Antibody Fv variants against ferrous iron transport protein A

The target was ferrous iron transport protein A, a small bacterial protein involved in iron uptake. The binding site lay mostly on its strands, with nearby loops, and mixed hydrophobic, polar and charged side chains.

Target sequence: MPETKILKLSEMKTNEKARIKSYSAKGLLKQKLYNMGFIPGSEILMVRTAPLMDPIEVMVQNYFVTIRRTEAKIIEVELI

Starting Fv: VH: QVQLQESGPGLVKPSETLSLTCTVSGFSISNNEWHWVRQAPGKGLEWLGVISGSGDTFYNTPFTSRLTISVDTSKNQFSLKLSSVTAADTAVYYCARFKFGYFDHWGQGTLVTVSS VL: EIVLTQSPDFQSVTPKEKVTITCRASQSVGIMLHWYQQKPDQSPKLLIKHASMLVSGIPSRFSGSGSGTDFTLTINSLEAEDAATYYCQQSSDSSITFGQGTKLEIK

Residues are numbered sequentially along each chain, not by an antibody scheme. All structures and binding effects described here were predicted by computation, and none was measured.

In the starting model, heavy-chain Glu33 formed a salt bridge with target Arg48, and heavy-chain Phe98 lay against the same arginine. Heavy-chain Phe100 sat among target Glu57, Phe64, Val65 and Thr66, with a backbone hydrogen bond to Glu57. Light-chain His50 and Met53 rested on target Phe64, light-chain Ile31 on target Leu45, and light-chain Met32 across target Asn15, Leu45 and Val47. Light-chain Ser92 and the backbone of light-chain Val29 hydrogen-bonded to target Asn15.

1. Light-chain Gly30 to Thr, in CDR-L1, ranked worse than the starting design. Glycine had only grazed target Asn15, whereas threonine packed against it and formed a hydrogen bond, and light-chain Ile31 reached target Met59. However, Asn15 lost its hydrogen bonds with light-chain Val29 and Ser92 and its packing with light-chain Met32. The new contacts apparently did not repay those displaced, and the starting design remained the current lead.

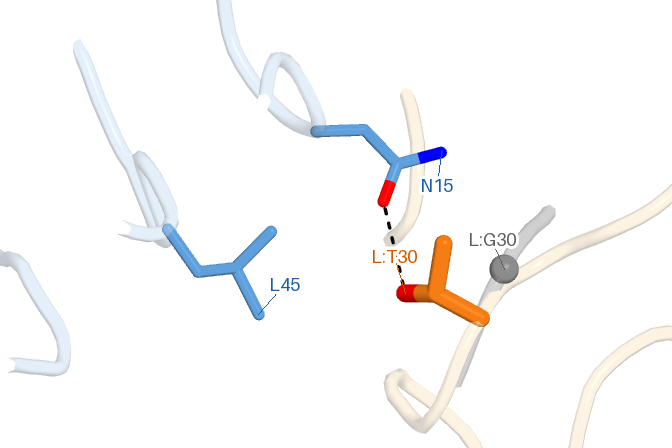
Light-chain Gly30 to Thr beside target Asn15 and Leu45, with the old residue in gray, the new one in orange and target residues in blue. Throughout, dashed lines are the polar contacts of just the one model drawn; the text follows the consensus of the predictions, so the two can differ.

2. Light-chain Gly30 to Thr together with light-chain Ser94 to Asp, in CDR-L3, was predicted to be deleterious. Ser94 had made no consistent contact with the target. The variant could not be placed reliably, so contacts offered no explanation, and the aspartate's own contribution was unclear.

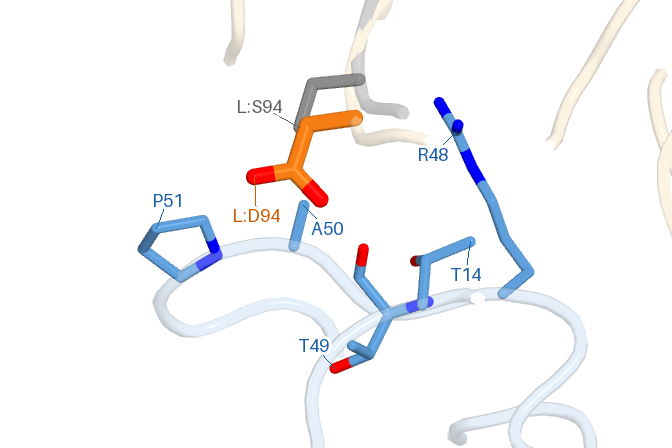
Light-chain Ser94 to Asp, with target Thr14, Arg48, Thr49, Ala50 and Pro51.

3. Light-chain Asp93 to Trp gave a large predicted loss. This CDR-L3 aspartate had no stable target contact in the current lead, and the variant yielded no dependable binding geometry. A bulky indole may have crowded the interface or changed the loop's shape, though no contacts were available to confirm this.

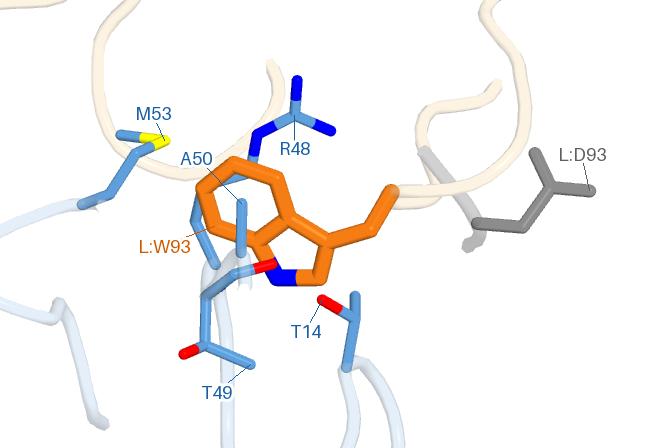
Light-chain Asp93 to Trp, overlaid on the earlier design's pose, with target Thr14, Arg48, Thr49, Ala50 and Met53.

4. A variant combining light-chain Gly30 to Thr with light-chain Ser91 to Arg came out far behind in the prediction. Ser91, in CDR-L3, had lain just within reach of target Thr14 and Val47, and the new complex was too uncertain to interpret. Because the loss exceeded that of Thr30 alone, the arginine probably added a penalty, perhaps from its length or its positive charge near target Arg48.

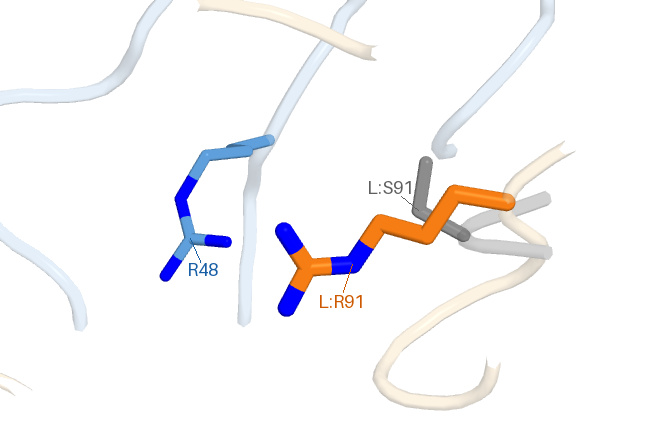
Light-chain Ser91 to Arg, with target Arg48.

5. Light-chain Asp93 to Thr was computed to be unfavorable. The aspartate had no persistent target contact to lose, and the variant's placement was unreliable, leaving the result unexplained. Since both threonine and tryptophan fell behind here, aspartate may have helped through its charge or its influence on loop conformation.

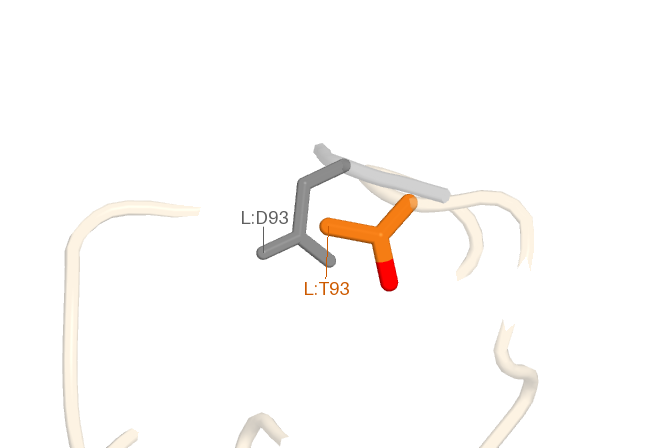
Light-chain Asp93 to Thr, with no target residue near enough to be drawn.

6. Heavy-chain Phe100 to Leu, in CDR-H3, ranked far worse than the current lead. Phenylalanine had spanned target Glu57, Phe64, Val65 and Thr66 while its backbone bonded to Glu57. No trustworthy pose emerged for the variant. Leucine is also hydrophobic, but its smaller, branched side chain probably could not cover the strand surface as a flat ring did.

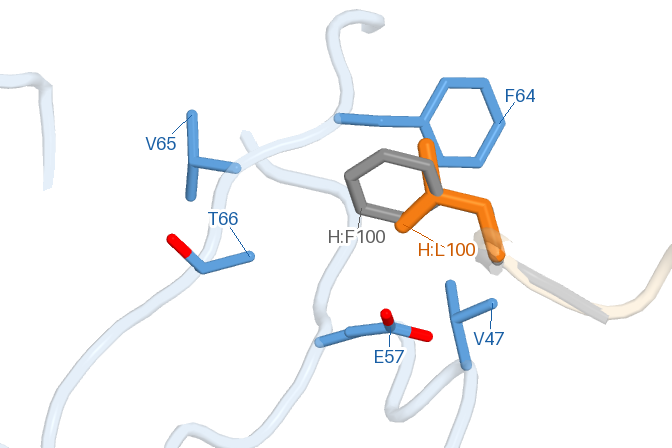
Heavy-chain Phe100 to Leu, overlaid on the earlier design's pose, with target Val47, Glu57, Phe64, Val65 and Thr66.

7. Light-chain Val29 to Gln and light-chain Ile31 to Met were together predicted to be strongly deleterious. In CDR-L1, the Val29 backbone had bonded to target Asn15, and Ile31 had rested on target Leu45. The variant's orientation remained unresolved. Exchanging branched side chains for longer, flexible ones may have loosened the loop, but neither mutation could be blamed individually.

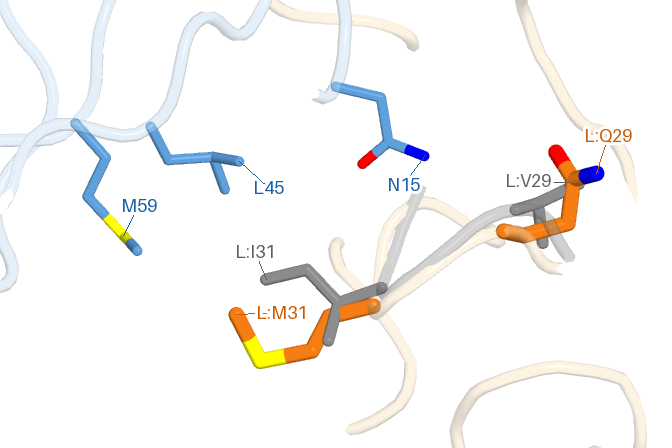
Light-chain Val29 to Gln and Ile31 to Met, overlaid on the earlier design's pose, with target Asn15, Leu45 and Met59.

8. Light-chain Met32 to Leu with light-chain Ser92 to Ala produced a predicted gain, and this variant became the current lead. Leu32, in CDR-L1, still met target Asn15 and Val47 but no longer Leu45. Ala92, in CDR-L3, packed against Asn15 where serine had hydrogen-bonded. Light-chain Ile31 gained target Met59, while light-chain Val29 lost its backbone bond to Asn15. Compact nonpolar side chains may have fitted well enough to outweigh the lost bonds, although the credit belonged to the pair.

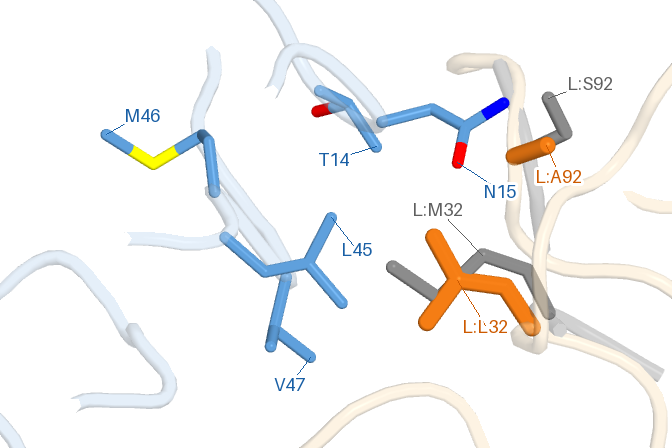
Light-chain Met32 to Leu and Ser92 to Ala, with target Thr14, Asn15, Leu45, Met46 and Val47.

9. Heavy-chain Phe100 to Met came out behind the new lead in the prediction. Methionine preserved the backbone bond to target Glu57 and lay against target Val47, Glu57 and Phe64, but gave up Val65 and Thr66. As with leucine, hydrophobic character alone seemed insufficient without the breadth of the aromatic ring.

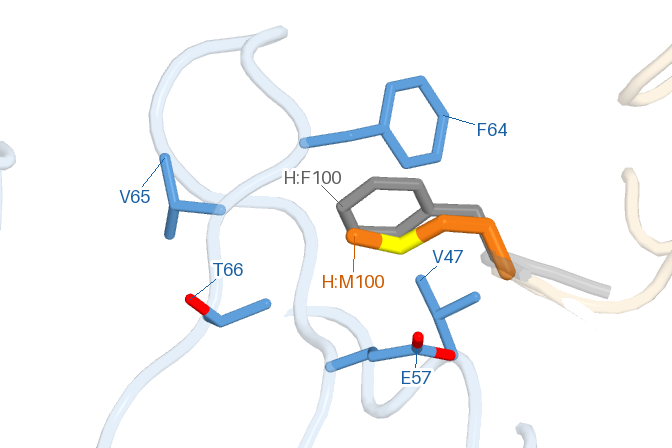
Heavy-chain Phe100 to Met, with target Val47, Glu57, Phe64, Val65 and Thr66.

10. Light-chain His50 to Trp, in CDR-L2, ranked worse. Either ring contacted target Phe64, but with tryptophan present, light-chain Met53 no longer did. The larger ring may have displaced its neighbor from a surface they had shared, without reaching any new target residue.

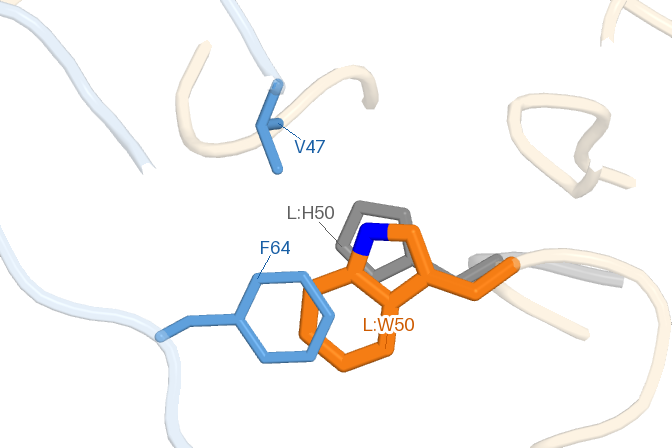
Light-chain His50 to Trp, with target Val47 and Phe64.

11. Light-chain Gly30 to Thr, now made on the lead carrying Leu32 and Ala92, was predicted to be beneficial and was carried forward. Threonine again replaced a glancing contact with packing and a hydrogen bond to target Asn15, and light-chain Leu32 picked up target Leu45. In variant 1, this mutation had cost the hydrogen bonds from light-chain Val29 and Ser92. Those were already absent here, which probably explained why the same mutation had the opposite outcome.

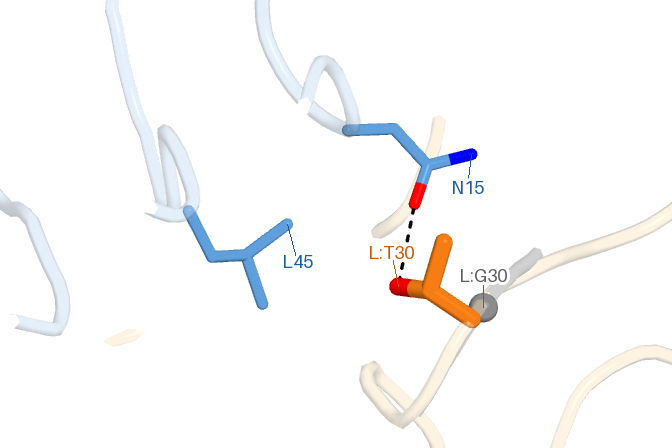
Light-chain Gly30 to Thr, with target Asn15 and Leu45.

12. Light-chain Ser91 to His was computed to be highly unfavorable. Serine had only brushed target Thr14, Val47 and Arg48, whereas histidine hydrogen-bonded to the Val47 backbone. Meanwhile, light-chain Leu32 lost target Leu45, and light-chain Asp93 lost a backbone bond to target Arg48 that the current lead had acquired. The ring seemed to need more room than was available, making its own bond at its neighbors' expense.

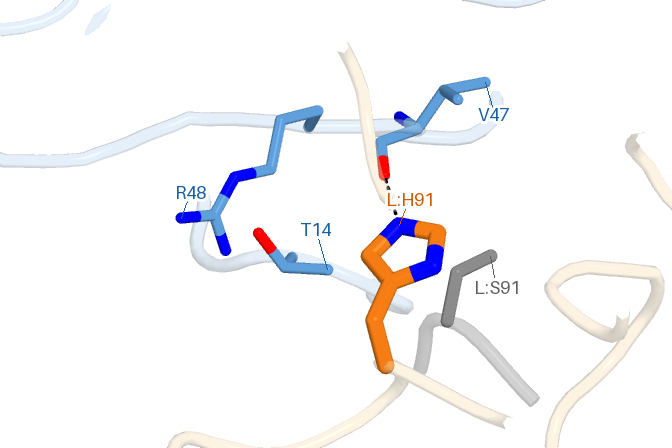
Light-chain Ser91 to His, with target Thr14, Val47 and Arg48.

13. Heavy-chain Phe98 to Leu, in CDR-H3, came out ahead in the prediction and joined the current lead. Leucine lay against target Arg48 as phenylalanine had. New hydrogen bonds linked heavy-chain Asp56, in CDR-H2, to the backbone of target Leu52, and the light-chain Ser91 backbone to Arg48. The smaller side chain may have let the surrounding loops settle closer around the arginine.

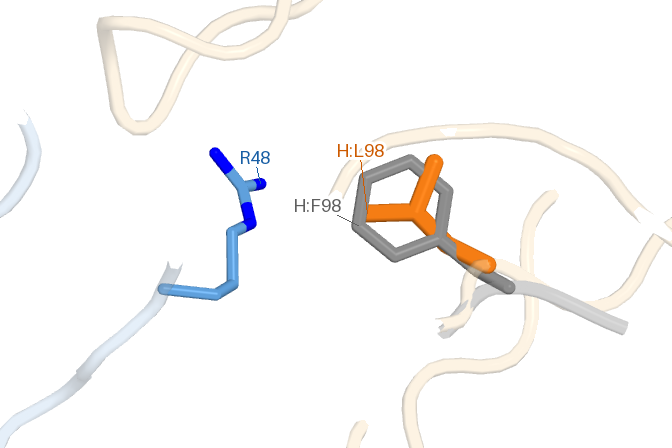
Heavy-chain Phe98 to Leu, with target Arg48.

14. Heavy-chain Lys99 to Asn was predicted to be roughly neutral and was not kept. Both residues made only marginal contact with target Glu57. Despite their opposite charges, this CDR-H3 lysine and the glutamate had formed no salt bridge, which may be why removing the positive charge mattered little.

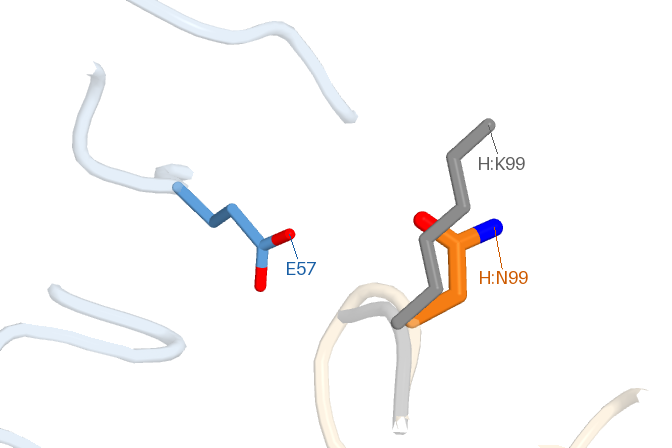
Heavy-chain Lys99 to Asn, with target Glu57.

15. Light-chain Val29 to Ile, paired with the reversion of light-chain Thr30 to Gly, gave a predicted loss. Position 29 stayed at the fringe of target Asn15, while glycine surrendered threonine's packing and hydrogen bond there. Also lost were the light-chain Ser28 backbone bond to Asn15, the heavy-chain Asp56 bond to target Leu52, and heavy-chain Phe100's contact with target Val47. Removing threonine was the likelier cause, though the mutations were not separated.

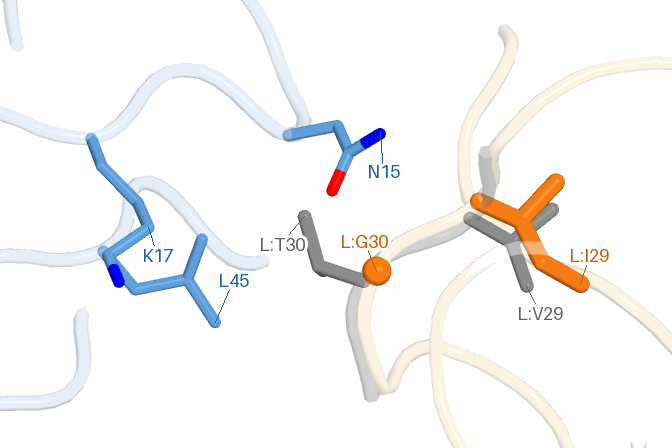
Light-chain Val29 to Ile and Thr30 to Gly, with target Asn15, Lys17 and Leu45.

16. Light-chain Leu32 to Phe ranked far worse. The ring touched target Asn15, Leu45 and Val47, just as leucine had. Across the interface, heavy-chain Glu33 gained contact with target Met53, and heavy-chain Asp56 lost its bond to the target Leu52 backbone. The extra bulk may have shifted the Fv, but these changes did not fully explain so large a loss.

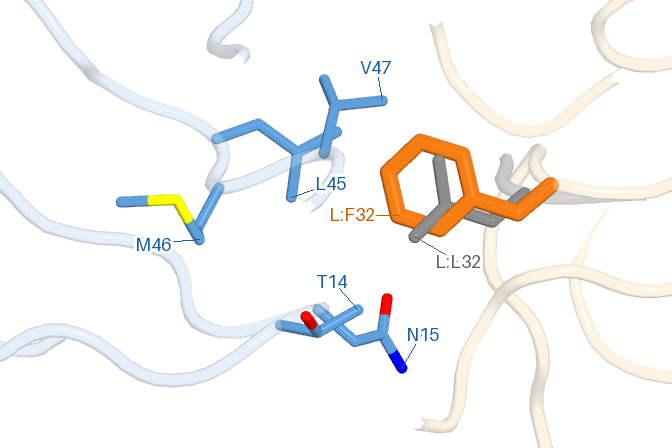
Light-chain Leu32 to Phe, with target Thr14, Asn15, Leu45, Met46 and Val47.

17. Light-chain Thr30 to Tyr plus light-chain Ser91 to Trp brought a large predicted loss. Thr30 had bonded to target Asn15, and the Ser91 backbone to target Arg48, but the variant could not be positioned with confidence. Crowding at position 91 would agree with the arginine and histidine variants, although the tyrosine could also have contributed.

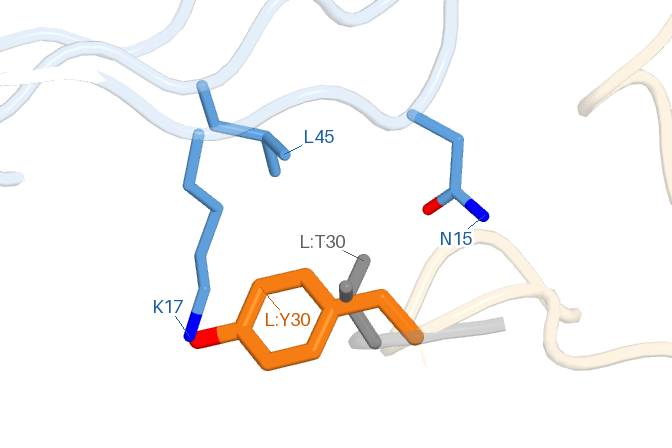
Light-chain Thr30 to Tyr, with target Asn15, Lys17 and Leu45.

18. Heavy-chain Lys99 to Arg with heavy-chain Phe100 to Arg was predicted to be strongly deleterious. Arg99, like lysine, scarcely reached target Glu57. Arg100 kept the backbone bond and the packing with target Glu57 and Phe64, and added a salt bridge to Glu57. It lost target Val47, Val65 and Thr66, however, and heavy-chain Asp56 lost its bond to target Leu52. The charge pair apparently could not replace broad aromatic packing, though neither mutation was tested alone.

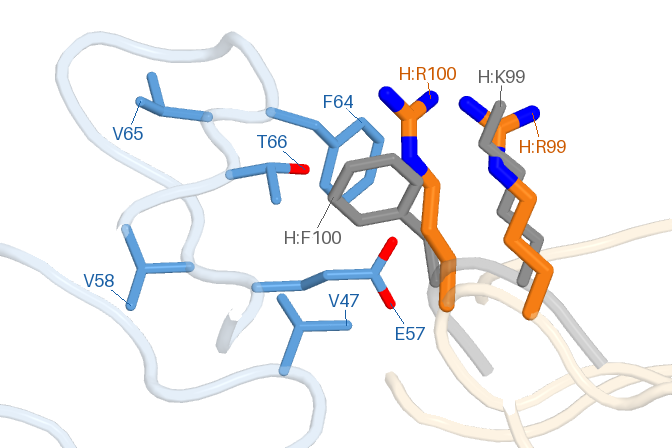
Heavy-chain Lys99 to Arg and Phe100 to Arg, with target Val47, Glu57, Val58, Phe64, Val65 and Thr66.

The best design overall was variant 13, which ranked far better than the start and had a confidently predicted interface. It carried heavy-chain Phe98 to Leu and light-chain Gly30 to Thr, Met32 to Leu and Ser92 to Ala.

Final Fv: VH: QVQLQESGPGLVKPSETLSLTCTVSGFSISNNEWHWVRQAPGKGLEWLGVISGSGDTFYNTPFTSRLTISVDTSKNQFSLKLSSVTAADTAVYYCARLKFGYFDHWGQGTLVTVSS VL: EIVLTQSPDFQSVTPKEKVTITCRASQSVTILLHWYQQKPDQSPKLLIKHASMLVSGIPSRFSGSGSGTDFTLTINSLEAEDAATYYCQQSADSSITFGQGTKLEIK

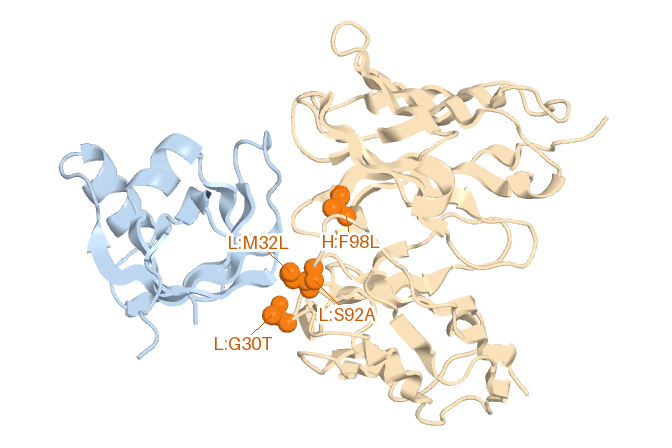
The whole final complex, with the target in pale blue, the binder in pale orange and side chains that differ from the start as orange spheres.

Against this target, the predictions favored a broad aromatic side chain at heavy-chain position 100, where phenylalanine covered target Val47, Glu57, Phe64, Val65 and Thr66. Around target Arg48, they preferred leucine to phenylalanine at heavy-chain position 98, alongside the heavy-chain Glu33 salt bridge and backbone hydrogen bonds from light-chain Ser91, Asp93 and Ser94. Heavy-chain Asp56 held the nearby target Leu52 backbone, although neither it nor Glu33 was varied.

Around target Asn15, Leu45 and Val47, the favored light-chain residues were compact: leucine at 32 paired with alanine at 92, and a hydrogen-bonding threonine at 30 once that pair was present. Light-chain Ile31 covered target Leu45 and Met59, while light-chain His50 and Met53 shared target Phe64.

The predictions argued against bulkier side chains at light-chain positions 32, 50 and 91, against replacing light-chain Asp93, and against trading the heavy-chain Phe100 ring for an aliphatic or charged side chain. They favored a new hydrogen bond only where the surrounding contacts survived it.